Mutating a nanobody against a Kushneria DUF6314 protein

The surface covered by this nanobody combined aromatic and aliphatic side chains on the target's strands, a loop rich in glycine and serine, and several positive charges. The target was a DUF6314 domain-containing protein from Kushneria, possibly just one domain of it. All structures and binding effects were computed, not measured.

Target sequence: MRTIASMEFHSRPGPGSHSGWAGRGQGKVDVESTQTPSGEIILRFHEQGRFTADETAGRAIPFNNVYRWTFLEDRLSLHHERRGIEEAVWLFDLIHDEHSSGLISAHPHPCGKDSYHACLKHDEYGLEMEWTIIGPVKNEHLHYRYYTHRN

Starting nanobody: QVQLVESGGGLAQAGGSLRLSCAASGRDIDDFTMAWFRQPPGKEREFVAAGHMSGDRTYYADSVKGRFTISRDNAKNTVYLQMNSLKPEDTAVYYCAAYSAIPPIFPAEYDYWGQGTQVTVSS

The predicted pose of the binder on its target:
Amino acid sequence: MRTIASMEFHSRPGPGSHSGWAGRGQGKVDVESTQTPSGEIILRFHEQGRFTADETAGRAIPFNNVYRWTFLEDRLSLHHERRGIEEAVWLFDLIHDEHSSGLISAHPHPCGKDSYHACLKHDEYGLEMEWTIIGPVKNEHLHYRYYTHRN
Amino acid sequence: QVQLVESGGGLAQAGGSLRLSCAASGRDIDDFTMAWFRQPPGKEREFVAAGHMSGDRTYYADSVKGRFTISRDNAKNTVYLQMNSLKPEDTAVYYCAAYSAIPPIFPAEYDYWGQGTQVTVSS
Repeated sequence: MRTIASMEFHSRPGPGSHSGWAGRGQGKVDVESTQTPSGEIILRFHEQGRFTADETAGRAIPFNNVYRWTFLEDRLSLHHERRGIEEAVWLFDLIHDEHSSGLISAHPHPCGKDSYHACLKHDEYGLEMEWTIIGPVKNEHLHYRYYTHRN
Repeated sequence: QVQLVESGGGLAQAGGSLRLSCAASGRDIDDFTMAWFRQPPGKEREFVAAGHMSGDRTYYADSVKGRFTISRDNAKNTVYLQMNSLKPEDTAVYYCAAYSAIPPIFPAEYDYWGQGTQVTVSS
């Protein structure tokens, strides 16, 4: 994960998604490494890129996201840092899937009214992550690929 | 950073109309899903309407469908809520909000909020 340098994602929102947009994004990832006071590794993915919606002659829309990955003894904890560390929002934890070589989200933890499901796989080319987010105004289905080289 | 300023609130009679405005500064509203929320007296803030940044998709709470219309004017960087057939139950502080997360992973909260404008509907 320290050597990640770029990403792409595909968004396919379902019915009832108020802010989802079918399309593709791509961008760079700048990985910042720090530690907790107890010595657990923290990786911050500073993701910057452009999103292009399907079926529009529309412009590319810039995006910026910061994801905080905390490496714990038995899990990987994920936060979104919307406007810095002090406003970070916990999303879910990823645990070892006994039936695969990957990680899966722990049993759904309520985050407000939204439910998060994810899986993470490592392969020889990088990382692949699937997201499913369901809530009162969300029906989001996302497929991420992370690469060690910039596109 | 974005600032949102609502206006157009006030006192209306049941069956009447009001148009709320939300002027944005700092960034263009065509980068955001824009929304209206309201907080009735003694109740939690509730969703009213949203307009997707594409301009083609709108969403309404069941309680306001057919009566309220969200719209935007990108040249003026302003979002509107046309409120028709007003009812006393529409009495609330109305808030404008903007959501720019792509993809929309962030838990159900908007990035930027206005200060609110009071709407009072008398019977």

Numbering runs sequentially along each chain, without an antibody scheme. The starting nanobody was the first baseline, meaning the best design so far, and each mutant was built from and compared with the current baseline.

The CDR1 mutation p.Asp30Ala left predicted binding about the same. It removed a salt bridge and a backbone hydrogen bond to target Arg59, but binder Asp28 picked up a salt bridge to that arginine, perhaps compensating. The baseline stayed.

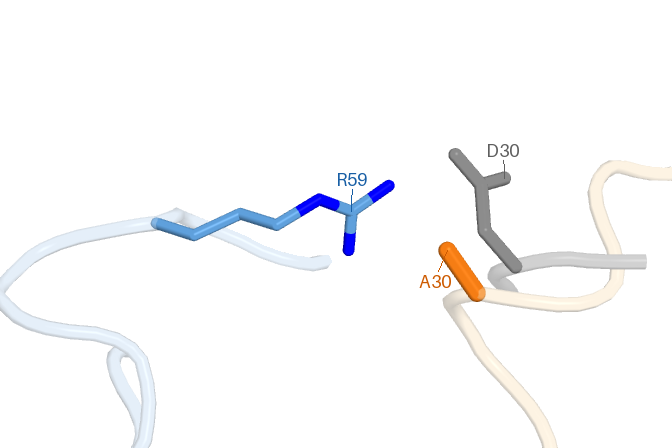
The p.Asp30Ala site near target Arg59, with the old side chain gray, the new one orange and target residues blue. Only one of the repeated predictions is pictured each time, with dashes for its possible hydrogen bonds; the text follows the consensus of the predictions, so the two can differ.

With p.Tyr59Lys in CDR2, computed binding went down. Lysine still lay against target His18 but lacked tyrosine's hydrogen bond to the target Ser17 backbone, and binder Arg57 lost its bond there too. This loop seemed to suit tyrosine better, and tyrosine was retained.

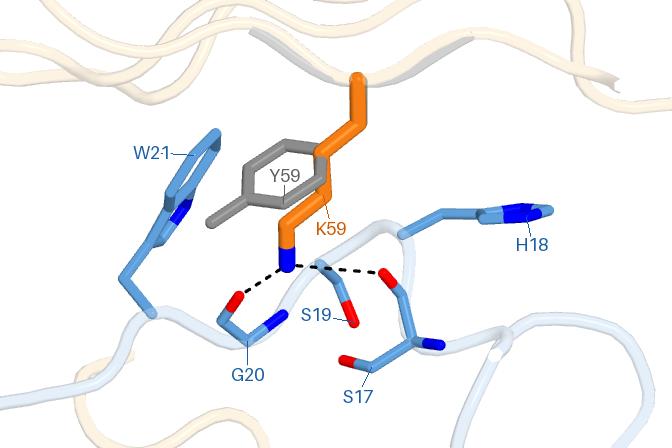
The p.Tyr59Lys site with target Ser17 through Trp21, the old binder overlaid on the new pose.

Combining p.His52Arg in CDR2 with p.Phe106Gly and p.Ala108Asp in CDR3 made predicted binding stronger. Arginine preserved histidine's contacts with target Gly20 and Trp21. Glycine gave up phenylalanine's packing against target His80, Arg82 and Val89, but its backbone bonded to Tyr116 as well as Lys138. Where alanine had only grazed target Lys138, aspartate formed a salt bridge and touched Val137, despite the like charge of Asp114 nearby. No one mutation could be credited, and all three entered the baseline.

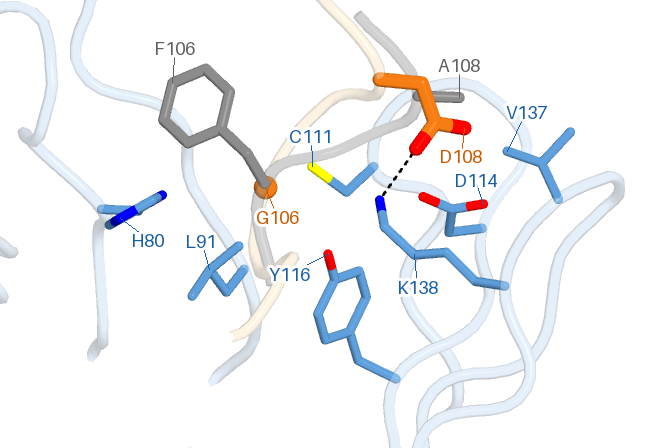
The p.Phe106Gly and p.Ala108Asp sites with target His80, Leu91, Cys111, Asp114, Tyr116, Val137 and Lys138.

Back in CDR1, p.Asp30Glu made little difference to computed binding. The aspartate now scarcely reached target Arg59, whereas the longer glutamate formed a salt bridge with it. Binder Asp28 already paired with that arginine in the baseline, so another partner may have been redundant. Aspartate stayed.

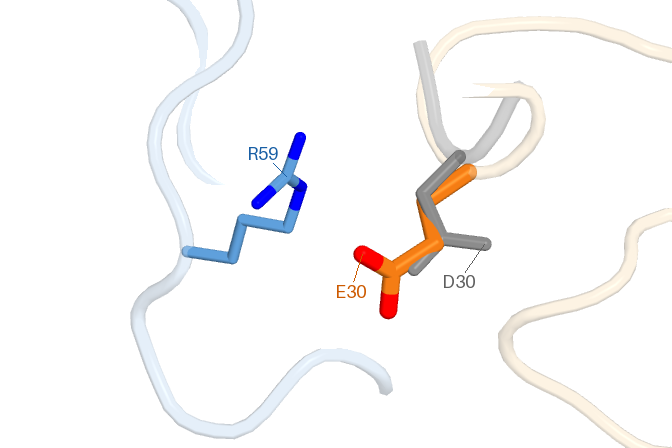
The p.Asp30Glu site beside target Arg59.

Predicted binding was essentially unchanged by p.Asp56Glu in CDR2. Aspartate had no consistent target contact, and glutamate brought its negative charge near target Glu55 without an evident penalty. It was not adopted.

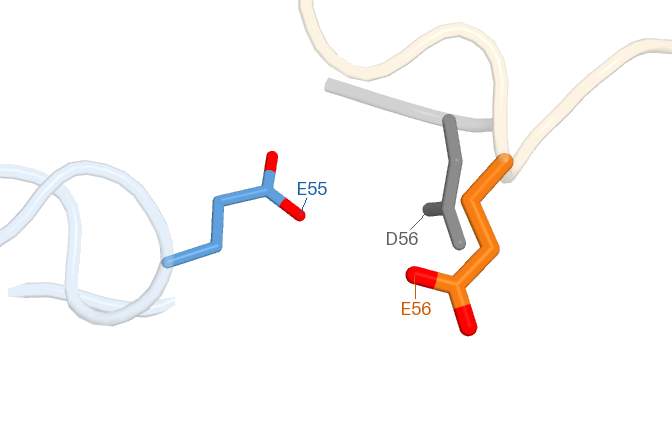
The p.Asp56Glu site beside target Glu55.

The CDR3 mutation p.Gly106Ile gave weaker predicted binding. Isoleucine packed against target His80 and held the backbone bond to Lys138, but the bond to Tyr116 shifted to binder Ile105, which lost its own to target His80. Glycine, which remained, may permit a backbone arrangement that bulkier residues hinder.

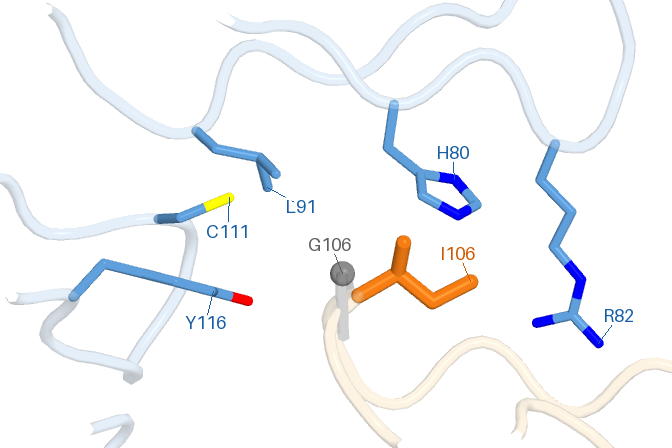
The p.Gly106Ile site with target His80, Arg82, Leu91, Cys111 and Tyr116.

Computed binding fell when p.Arg27Pro in CDR1 was joined by p.Asp56Ser and p.Tyr59Phe in CDR2. The first two positions had little or no target contact before or after. Phenylalanine lay along target Gly16, Ser17 and His18 but, lacking a hydroxyl, made no bond to Ser17. That loss echoed the lysine mutant, although this trio could not isolate a cause. None was kept.

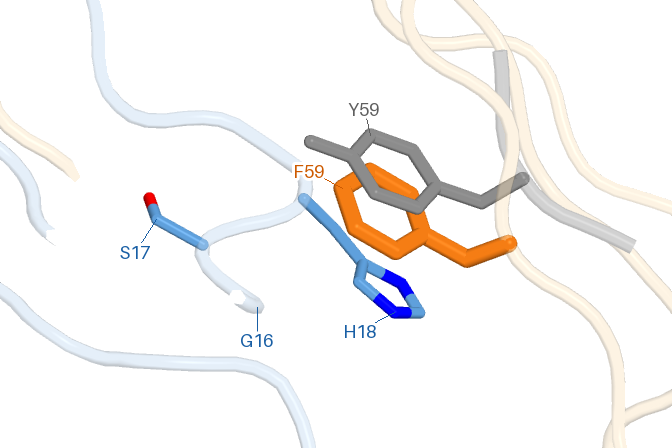
The p.Tyr59Phe site with target Gly16, Ser17 and His18.

For p.Ile105Phe in CDR3, predicted binding was weaker. Isoleucine had nestled among target Tyr67, His80, Leu91, Trp131 and Leu142. The ring reached Ile133 and Tyr144 but lost Leu91 and the backbone bond to His80, suggesting that shape mattered more than hydrophobic bulk. Isoleucine stayed.

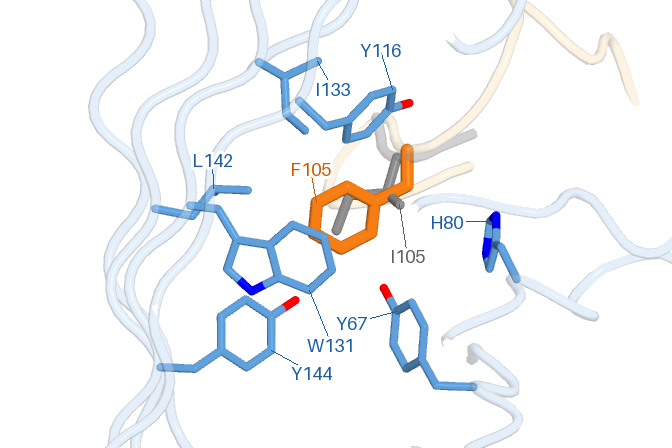
The p.Ile105Phe site with target Tyr67, His80, Tyr116, Trp131, Ile133, Leu142 and Tyr144.

Next door, p.Pro104Ile lowered computed binding. Both residues touched target Ser19 and Glu140, but isoleucine traded Gly20 for Lys138, and binder Thr33 lost its hydrogen bond to target Ser19. Proline, whose rigid ring may help shape CDR3, was retained.

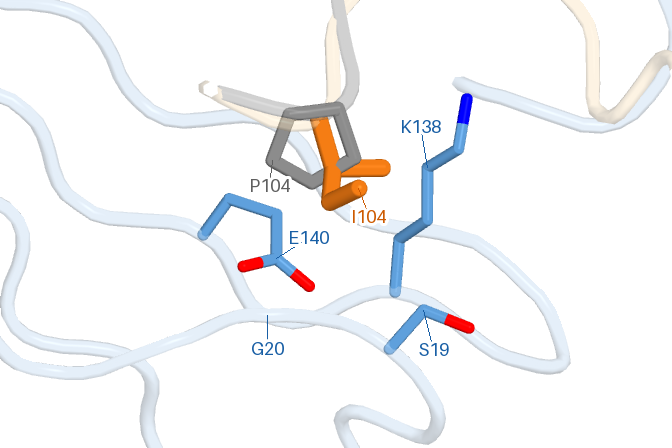
The p.Pro104Ile site with target Ser19, Gly20, Lys138 and Glu140.

In CDR2, p.Ser54Pro left computed binding roughly level. Serine had only brushed target Thr56, while proline rested against Trp21, Ala53, Glu55 and Thr56. The added contact brought no clear predicted gain, and the baseline stood.

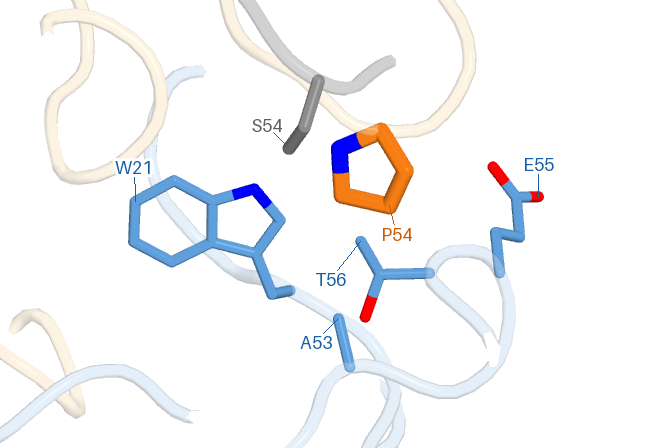
The p.Ser54Pro site with target Trp21, Ala53, Glu55 and Thr56, the old binder overlaid on the new pose.

A CDR3 mutant carrying p.Pro103Val, p.Ile105Asn and p.Tyr110Ala had far weaker predicted binding. In the baseline, the proline packed against target Phe9 and Leu142, the isoleucine occupied its hydrophobic pocket, and the tyrosine's backbone bonded to target Arg83. The mutant could not be placed reliably, leaving its contacts unknown. Polar asparagine in that pocket was one plausible cause, but all three mutations were dropped without being separated.

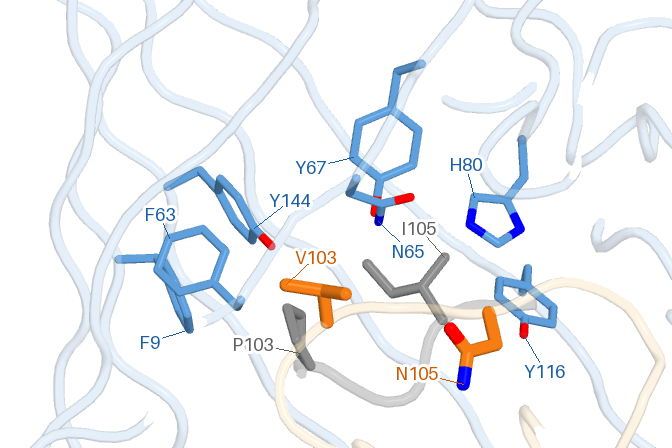
The p.Ile105Asn and p.Pro103Val sites with target Phe9, Phe63, Asn65, Tyr67, His80, Tyr116 and Tyr144.

On its own, p.Pro103Lys in CDR3 sent computed binding sharply down. Again no trustworthy pose emerged. A long, charged side chain probably suited target Phe9 and Leu142 poorly compared with the compact, nonpolar proline, which was kept.

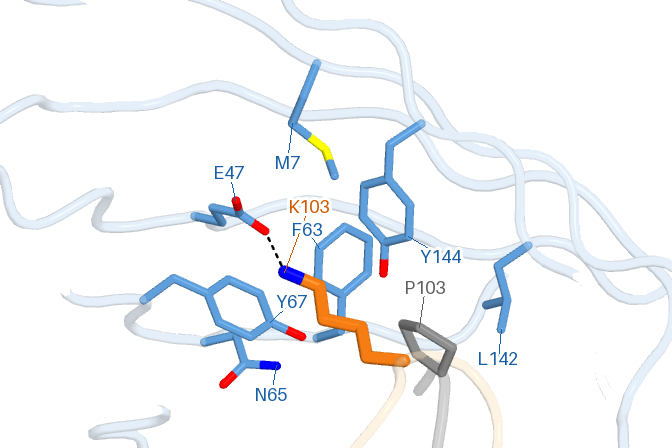
The p.Pro103Lys site with target Met7, Glu47, Phe63, Asn65, Tyr67, Leu142 and Tyr144.

Predicted binding hardly moved with p.Ser54Val in CDR2. Like proline, valine extended serine's marginal contact to target Trp21, Ala53, Glu55 and Thr56. Nonpolar packing here appeared to be worth little, and serine stayed.

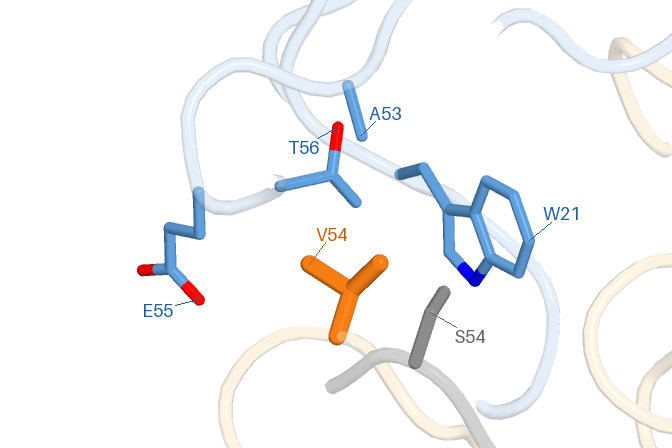
The p.Ser54Val site with target Trp21, Ala53, Glu55 and Thr56, the old binder overlaid on the new pose.

With p.Pro107Ser in CDR3, computed binding went up. Proline had packed against target Val89 and Cys111, whereas serine only skimmed Arg83, Val89 and Lys138, and binder Glu109 and Tyr110 lost backbone bonds to target Arg83. These contacts did not explain the gain, though a freer backbone may have helped. This mutant became the baseline.

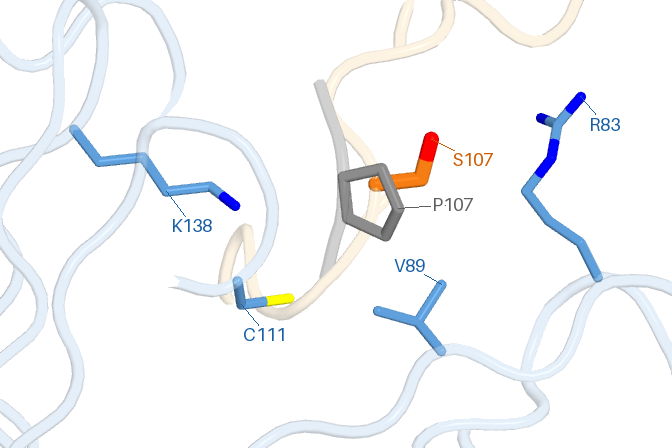
The p.Pro107Ser site with target Arg83, Val89, Cys111 and Lys138.

The CDR2 mutation p.Arg52Leu weakened predicted binding. Arginine had stretched along target His18 through Trp21 and hydrogen-bonded to the Gly20 backbone, but leucine touched only Trp21. Although binder Arg57 gained bonds to that loop, position 52 apparently benefited from a long hydrogen-bond donor, and arginine remained.

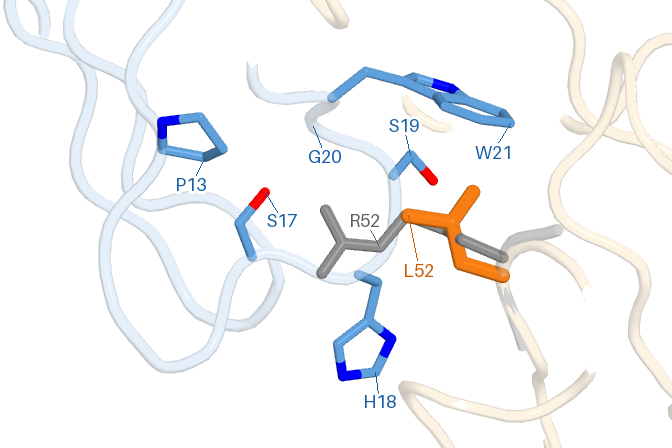
The p.Arg52Leu site with target Pro13 and Ser17 through Trp21.

The best design overall carried p.His52Arg, p.Phe106Gly, p.Pro107Ser and p.Ala108Asp. Its predicted binding was far stronger than that of the starting nanobody, and its interface was modelled with moderate confidence.

Final nanobody: QVQLVESGGGLAQAGGSLRLSCAASGRDIDDFTMAWFRQPPGKEREFVAAGRMSGDRTYYADSVKGRFTISRDNAKNTVYLQMNSLKPEDTAVYYCAAYSAIPPIGSDEYDYWGQGTQVTVSS

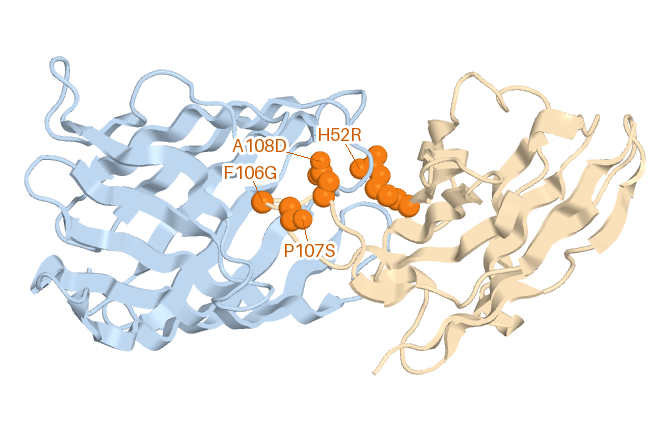
The final complex, with the target pale blue, the binder pale orange and the mutated side chains as orange spheres.

Against this target, the predictions favor a compact, nonpolar CDR3 core: binder Pro103 against target Phe9 and Leu142, Pro104 beside target Ser19 and Gly20, and Ile105 in the pocket around target Tyr67 and Trp131. They favor small residues next, glycine at 106 and serine at 107. Binder Asp108 facing target Lys138 fits the chemistry, though it was never tested alone. Along target Ser17 through Trp21, they favor side chains that both pack and donate hydrogen bonds to the backbone, as binder Arg52 and Tyr59 did.

The predictions argue against lysine at binder positions 59 or 103, leucine at 52, isoleucine at 104 or 106, and phenylalanine at 105. Single mutations at binder positions 30, 54 and 56 barely altered computed binding, even when they added contacts.